Mutating a minibinder against a bacterial carboxyltransferase domain-containing protein

The target is a bacterial carboxyltransferase domain-containing protein, possibly just one domain of it. The site spans several strands and the loops around them, where aromatic side chains and prolines mix with polar and charged groups.

Target sequence: MELHSAGENAMMLYLGKETSPEVSARVQAAALAVELALGDDLIDLVPSYASLLIVYNALTADHLSVAHRVHQCLDDLGSGEAAEGNTVVLPVYYHPEAGEDLEALAERAALSVDDVIALHSNAEYRVYAIGFAPGFAYLGQVDERIAAPRLATPRQKVPRGAVAIADRQTAVYPAVSPGGWNLIGRCPLRMFDPQATPTMPVSVGDRVRFEPIDRDRFLSLGGEL

Starting binder, 63 residues: MREMDIMVEIYREILGEDAEFRIFLQRGFVEDQIYDEEVFSDEELREYFRDLAEETAEYLRSR

Computed backbone of the complex, before any changes:
């Protein structure tokens, strides 16, 4: 474990070398420990694949005392286990009209479209990070057989709800945005809704499964094509 | 990079005191999604990053 300063009011805690469920669980356990240790001096915690960004109130706590408190709580962490995350099921309409790259990805993999759908939807994913945009949850790991590099040229506008693959990762685009991931389907649910409680259906550490749905179901859930 | 400079400008304008660490977090994610400078005009990038920054601000207030 390494703790590095990240400006005047933040520190980056590195908890592993690789992306794995074990390292992700350690990040979650550290986040809980740091939250308790810093209390009201804590402004924000931003977990990622193998790191935790700790943002603290520099007006009420100095960085040396914060670093000491963080080191101390991590020494006391022991074999503590992170709380088990929720399992979230996201419906997906897998079809070339909703996933522009579905057929090309299948061809590249030497698989049928139905095989790609089965491999993508039968897996259980973990939320490793939320970033790029509110609600953009980086899910891993995609089966090697359907992994694919980003597109050579990114799209200017990826539709909201697009379900996509890049390398061993998958995600649902929470809003219209640029992007270069391979599009394989569309989820009709909002991944970020500022009027909802909670505003996002997933958090870092949750597990995600995708449920294939047909076109009629997709539209009835509010999906747009 | 041009897209990064545009993002930084917009984030500082909209996110105020939250901007610097949001910029820090965002750099790697933007580079993974926006990596071909010829695809996007400056105006398209400004529109996107403004929308993103405003949505981020809304998220931060909802917490």
């Amino acid at each position: 474990m390494e703790l590095h300063s990240a400006g005047e009011n933040a520190m980056m805690l590195y908890l592993g070398k690789e992306t794995s469920p074990e390292v992700s669980a350690r990040v979650q356990a550290a986040a809980l420990a740091v939250e308790l240790a810093l209390g009201d001096d804590l402004i924000d915690l931003v977990p990622s694949y193998a790191s935790l960004l700790i943002v603290y109130n520099a007006l009420t706590a100095d960085h040396l005392s914060v670093a000491h408190r963080v080191h101390q709580c991590l020494d006391d962490l022991g074999s503590g286990e992170a709380a088990e995350g929720n399992t979230v099921v996201l419906p997906v309409y897998y079809h070339p009209e909703a996933g522009e790259d579905l057929e090309a990805l299948a061809e590249r993999a030497a698989l049928s479209v139905d095989d790609v759908i089965a491999l993508h939807s039968n897996a259980e994913y973990r939320v490793y990070a939320i970033g790029f945009a509110p609600g953009f949850a980086y899910l891993g790991q995609v089966d090697e057989r359907i992994a694919a590099p980003r597109l050579a040229t990114p799209r200017q506008k990826v539709p909201r709800g697009a379900v996509a693959i890049a390398d061993r990762q998958t995600a649902v685009y929470p809003a219209v945005s640029p992007g270069g991931w391979n599009l394989i389907g569309r989820c009709p649910l909002r991944m970020f809704d500022p009027q909802a409680t909670p505003t996002m259906p997933v958090s870092v550490g949750d597990r995600v499964r995708f449920e294939p749905i047909d076109r009629d179901r997709f539209l009835s859930l509010g999906g747009e094509l | 990079m041009r897209e990064m400079d545009i993002m930084v400008e917009i984030y500082r304008e909209i996110l105020g005191e939250d901007a610097e660490f949001r910029i820090f977090l965002q750099r790697g994610f933007v580079e993974d999604q926006i990596y071909d400078e010829e695809v996007f005009s400056d105006e398209e990038l400004r529109e996107y990053f403004r929308d993103l920054a405003e949505e981020t601000a809304e998220y931060l207030r909802s917490r």

All structures and effects described here are computed from predicted models of the interface, and none is measured. The binder meets the site with helix 2, helix 3 and the loop between them. Each step mutates the baseline, meaning the best design so far, and is compared with it. Mutations are always in the binder.

1. F29Y adds a hydroxyl to a helix 2 ring that rests against target G131, F132 and Y138. The variant is predicted to bind more tightly and becomes the baseline. The tyrosine has the same neighbours as the phenylalanine, so the contacts here do not explain the gain, although they suggest there is room for a polar tip on the ring.

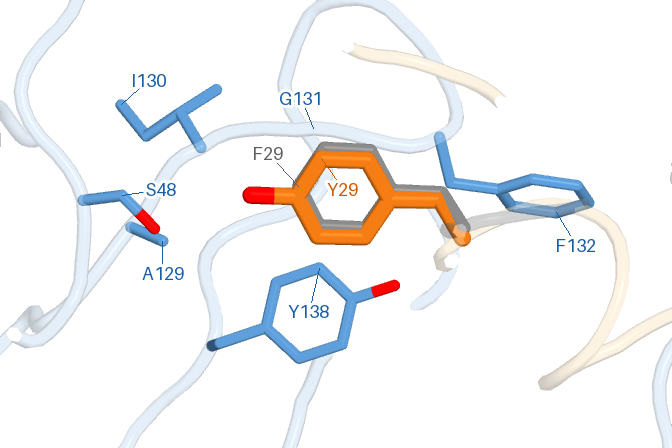
F29Y beside target S48, G131, F132 and Y138, with the old side chain gray, the new one orange and target residues blue. Throughout, dashed lines are the polar contacts of just the one model drawn; the text follows the consensus of the predictions, so the two can differ.

2. L25R, Q33I and Y35V come together. On helix 2, L25 touches target V46 and L53, while Q33 lies against target F132, Y173 and G179 and hydrogen bonds to Y173 and the G180 backbone. Y35, in the binder's loop, contacts target R150, P154 and G180 and hydrogen bonds to the L151 backbone. The combination is expected to reduce affinity sharply and is dropped. The variant cannot be placed reliably on the target, so its contacts are unknown. Adding charge at a hydrophobic patch and removing hydrogen-bonding groups could each be costly, but their shares cannot be separated.

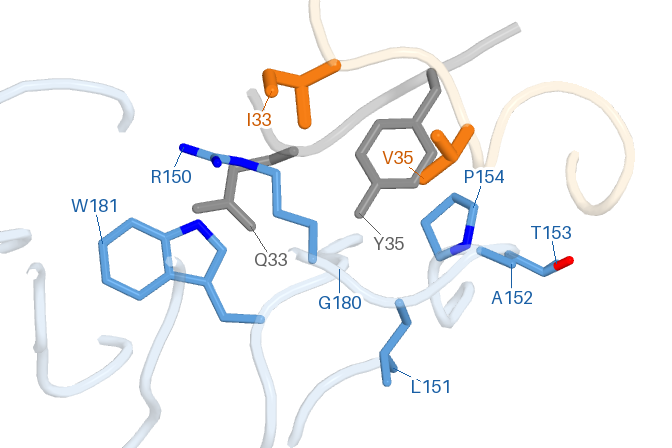
Q33I and Y35V laid onto the baseline's pose, with target R150, L151, P154, G180 and W181.

3. F24T, Q26L and D32Q all fall on helix 2. F24 touches target A6 and M12, and Q26 rests on target F132 and hydrogen bonds to its backbone. D32 makes a salt bridge and a backbone hydrogen bond with target R150, and also hydrogen bonds to target W181. Predicted binding is much weaker, so the baseline stands. No dependable binding arrangement emerges. The loss of an aromatic ring, a hydrogen-bonding amide or a negative charge could be responsible, alone or together.

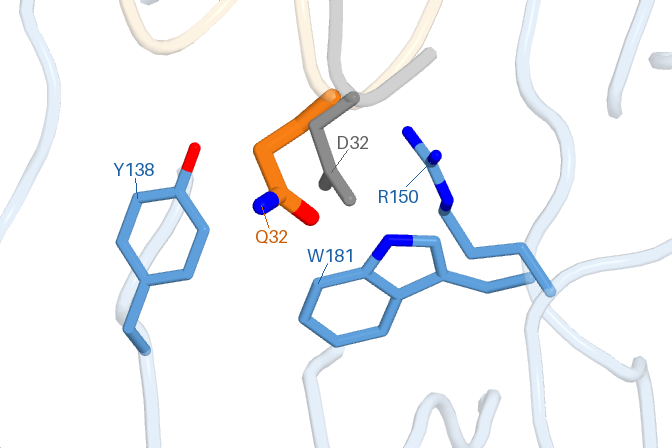
D32Q with target Y138, R150 and W181.

4. Y48F takes the hydroxyl off a helix 3 ring that sits against target F132, S177 and P178. This is expected to enhance affinity, and it is carried forward. The phenylalanine keeps those contacts, while binder F40 picks up target R155 and binder E55 leaves target P134. A plain ring may suit this largely nonpolar spot because a hydroxyl costs energy to strip of water. Step 1 favors the opposite swap, so the choice between these residues depends on their surroundings.

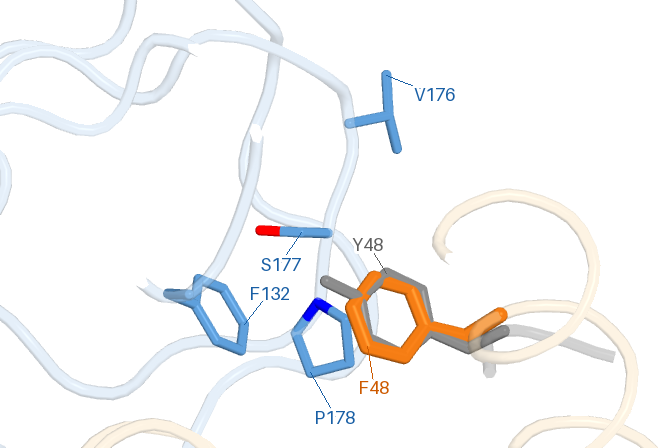
Y48F with target F132, V176, S177 and P178.

5. E58W replaces a helix 3 glutamate that leans on target P194. The mutant is predicted to bind more weakly and is set aside. Tryptophan still touches only that proline, and binder E55 regains target P134. The contacts give no clear cause, though the large ring may add exposed hydrophobic surface without finding a new partner.

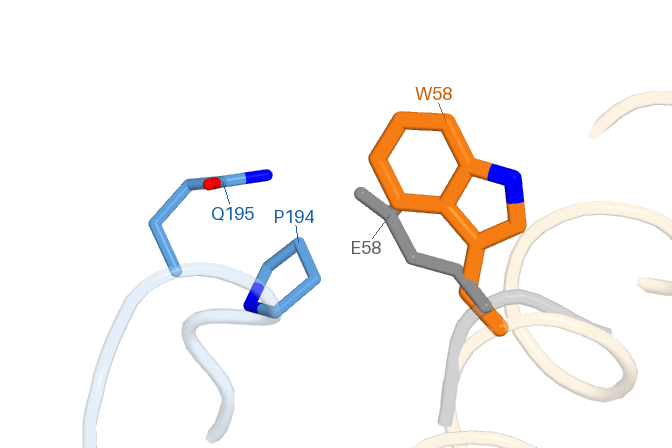
E58W next to target P194 and Q195.

6. V30I, Q33M and F40W span helix 2 and the loop. V30 only grazes target F132, Q33 contacts target F132 and G179 and hydrogen bonds to Y173, and F40 lies against target P154, R155, Q156 and P178. A large reduction in affinity is expected, and none of them is kept. I30 now rests on target F132, M33 sits among target F132, F136 and W181, and W40 keeps the old ring's partners except R155. Binder V39 also loses target T153. Methionine cannot replace the glutamine's hydrogen bond, which is a plausible cause, but this step does not isolate it.

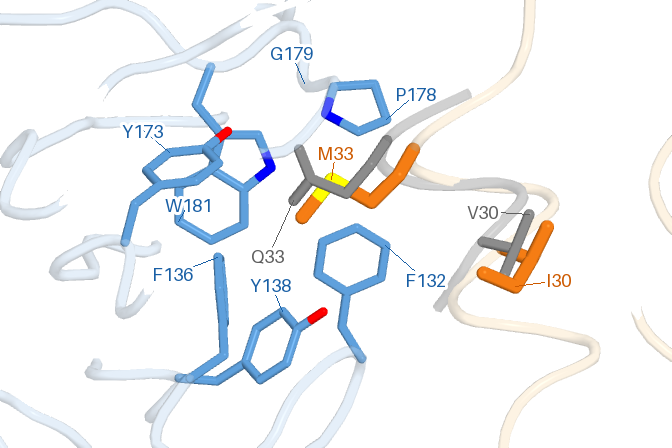
Q33M and V30I with target F132, F136, Y173, G179 and W181.

7. S62L changes a serine near the end of helix 3 that just brushes target P194 and T199. Predicted affinity is essentially unchanged, so the baseline keeps serine. Leucine does settle against the proline, and binder E55 again reaches target P134. The added packing may be too peripheral to matter.

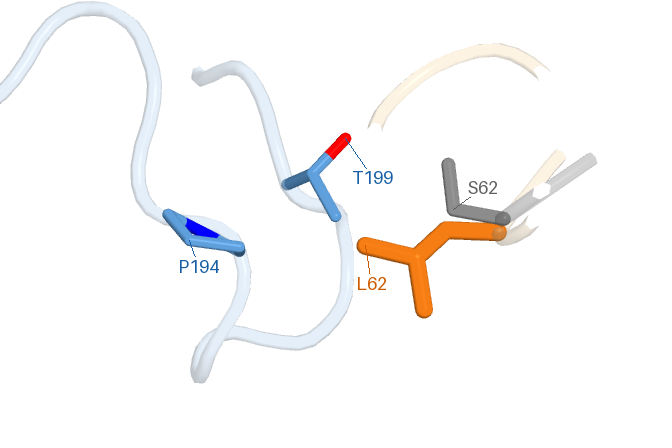
S62L near target P194 and T199.

8. Y59W enlarges a helix 3 aromatic that contacts target P134, F192 and M200. The variant is predicted to bind about as tightly as the baseline, and tyrosine stays. Tryptophan meets the same residues, which suggests that this hydrophobic patch accepts either ring and offers nothing extra for the bigger one.

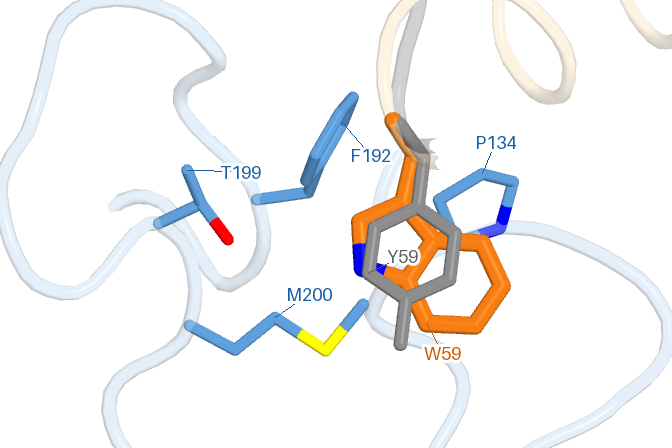
Y59W with target P134, F192, T199 and M200.

9. D36A trims a loop aspartate whose partner on the target is P154. The mutation is expected to reduce affinity greatly and is not adopted. The binder's placement becomes uncertain, which so modest a contact hardly explains. Aspartates often stabilize turns by hydrogen bonding to nearby backbone, so this one may help shape the binder's loop.

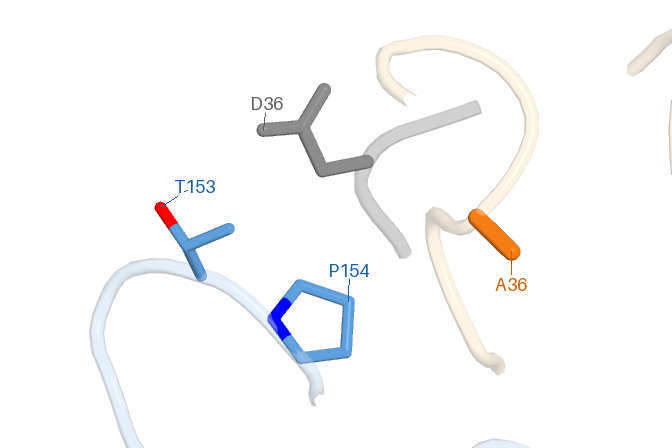
D36A laid onto the baseline's pose, beside target T153 and P154.

10. D32F puts an aromatic ring in place of the aspartate that pairs with target R150 and hydrogen bonds to target W181. This variant is predicted to bind far more weakly, leaving the baseline as it is. The modelled complex is too uncertain to read contacts from. Phenylalanine can make neither side-chain interaction, and since the glutamine in step 3 also lacks the charge, both results fit a need for a carboxylate here.

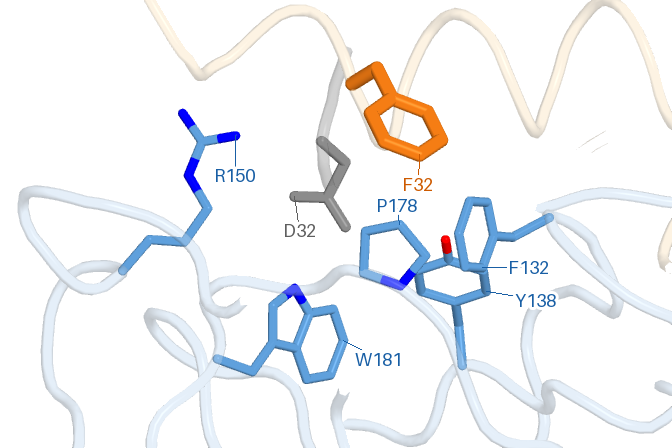
D32F laid onto the baseline's pose, with target F132, Y138, R150 and W181.

11. F21R, E31L and E55R alter both contacting helices. On helix 2, F21 touches target L53 and V55, and E31 has a backbone hydrogen bond to target R150. On helix 3, E55 touches target F192. Together the mutations are expected to enhance affinity, and all three enter the baseline. R21 keeps the old packing and adds a hydrogen bond to target N9, L31 has no consistent contact, and R55 lies against target A175. Elsewhere, binder V30 and E58 gain packing on target F132 and F192 respectively, while binder Q26 and D32 lose theirs on F132 and W181. Arginine may suit position 21 by combining a nonpolar stem with a polar tip, but no single mutation can take the credit.

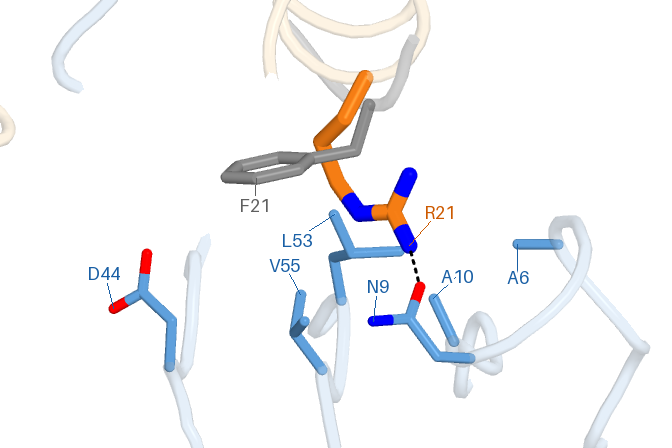
F21R with target N9, D44, L53 and V55.

12. R21Y, L25R and Y29F run along one face of helix 2. R21 contacts target N9, L53 and V55, and L25 covers target V46 and L53. Y29 lies on target G131, F132 and Y138, and in this baseline it also hydrogen bonds to target S48. Weaker binding is predicted, and the set is discarded. Y21 touches only target V55, R25 keeps the leucine's partners, and F29 keeps its packing without the hydrogen bond. The lost bonds to target N9 and S48 may contribute, the latter agreeing with step 1. So may the charge at position 25, which this variant shares with step 2.

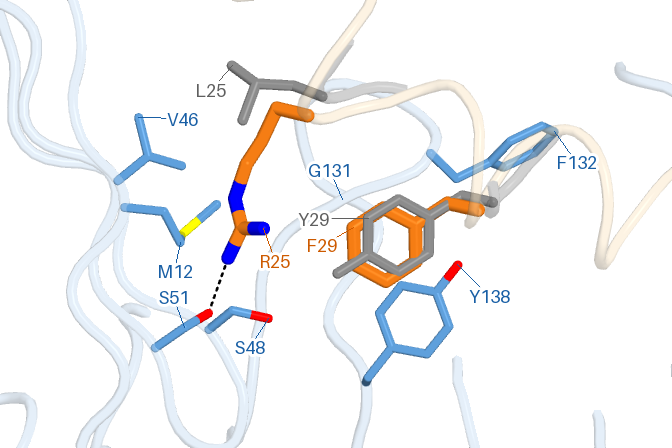
Y29F and L25R with target V46, S48, G131, F132 and Y138.

13. F48S swaps the binder ring lying against target F132, S177 and P178 for a small polar side chain. It is expected to reduce affinity, so phenylalanine remains. Serine reaches only the proline. Other contacts shift too: binder D32 gains a hydrogen bond to target Y138, while binder R21 and V39 lose theirs to target N9 and Q156. Read with step 4, this suggests that the position needs nonpolar bulk to fill the space beside target F132.

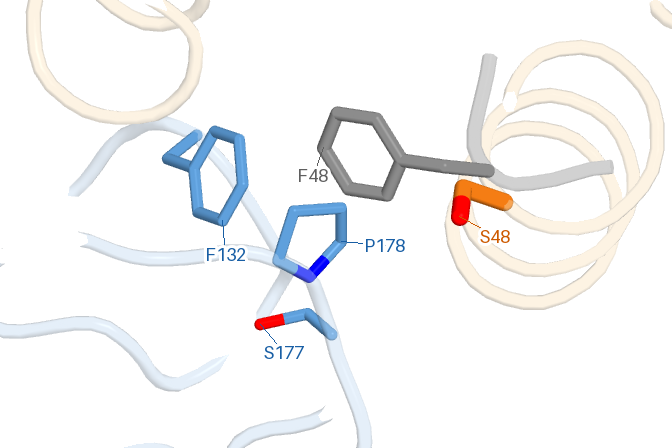
F48S with target F132, S177 and P178.

14. Y35W, D36Y and F40W each enlarge a residue in the binder's loop. All the original side chains touch target P154, with Y35 also reaching target R150, G180 and the L151 backbone, and F40 reaching target R155, Q156 and P178. The result is predicted to bind much more weakly and is not retained. The model gives no trustworthy position for this binder. Crowding around the proline is one possibility, and step 9 suggests that losing binder D36 could be enough by itself.

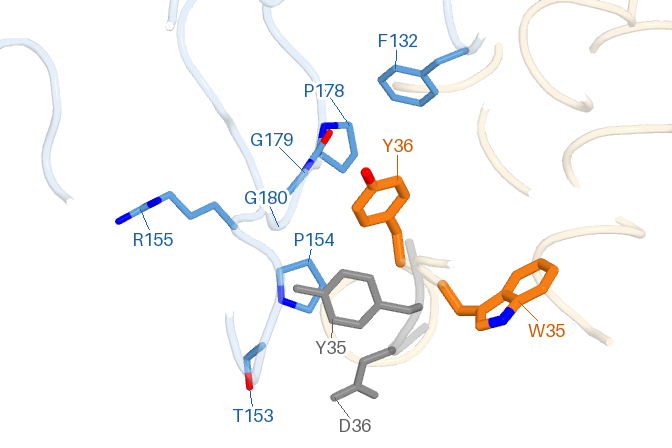
Y35W and D36Y laid onto the baseline's pose, with target T153, P154, R155, P178 and G180.

15. E44D shortens a helix 3 glutamate that has only a glancing contact with target Q156. Affinity is expected to fall steeply, and the baseline keeps glutamate. The aspartate gains a hydrogen bond to that glutamine, but binder R21 loses its bond to target N9, and binder V30 and Q33 lose packing on target F132 and Y173. These changes do not clearly account for so large an effect. Aspartate's lower helix propensity, or a small shift of the whole binder, might be involved.

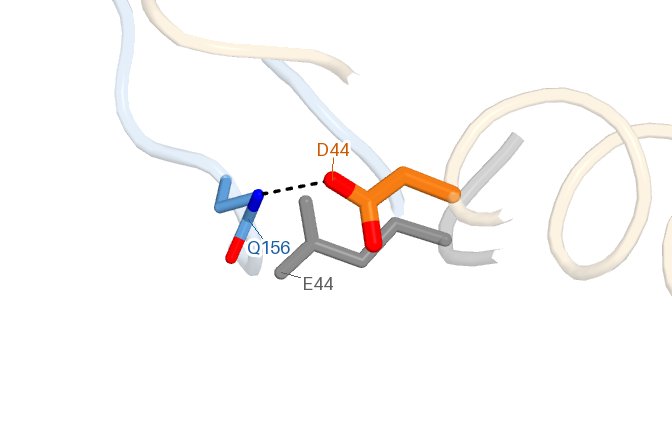
Binder mutation E44D beside target Q156.

16. Q33F replaces the glutamine that fits against target F132, Y173 and G179 and hydrogen bonds to Y173 and the G180 backbone. The mutant is predicted to bind far more weakly and is left behind. The ring keeps the packing partners and adds target F136 and W181, but the hydrogen bonds disappear, as does the one from binder R21 to target N9. Extra hydrophobic contact apparently cannot make up for the lost polar pairing, a reading that also fits the isoleucine and methionine variants of steps 2 and 6.

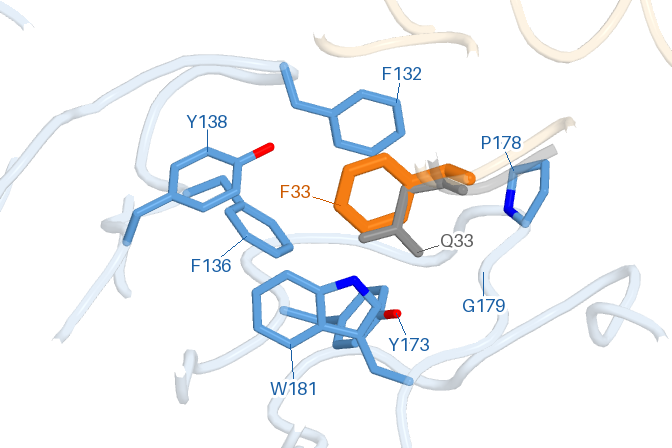
Q33F among target F132, F136, Y173, G179 and W181.

The best design overall is the baseline from step 11, which carries F21R, F29Y, E31L, Y48F and E55R. It is predicted to bind much more tightly than the starting binder, and its interface is modelled with confidence.

Final sequence: MREMDIMVEIYREILGEDAERRIFLQRGYVLDQIYDEEVFSDEELREFFRDLAERTAEYLRSR

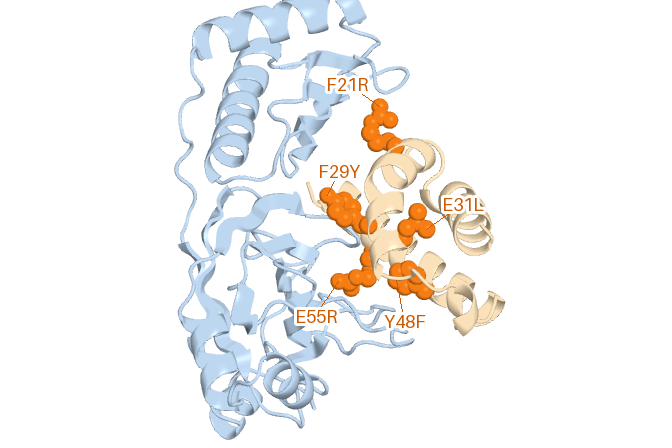
The whole final complex, with the target pale blue, the binder pale orange and side chains that differ from the start as orange spheres.

For this target, the predictions favor a polar centre surrounded by hydrophobic packing. At the centre, they favor an aspartate at binder position 32 to pair with target R150, and a glutamine at 33 to hydrogen bond with target Y173 and the G180 backbone. Around target F132, they prefer tyrosine at binder position 29, where the hydroxyl can reach target S48, and phenylalanine at 48. The binder's loop fares best with Y35, D36 and F40 gathered around target P154, although only D36 is tested alone.

Farther out, the best model has binder F24 and L25 on the target's hydrophobic strands, and either tyrosine or tryptophan serves at position 59. Binder R21, L31 and R55 are favored as a set. The predictions argue against hydrophobic replacements at 32 or 33, removing the aspartate at 36, shrinking 48 to serine and shortening the glutamate at 44. Arginine at 25 is also suspect, though it appears only in combinations. Added bulk at 58, 59 or 62 brings no predicted gain, so preserving the central hydrogen bonds and charge pair looks more useful than enlarging side chains at the edge.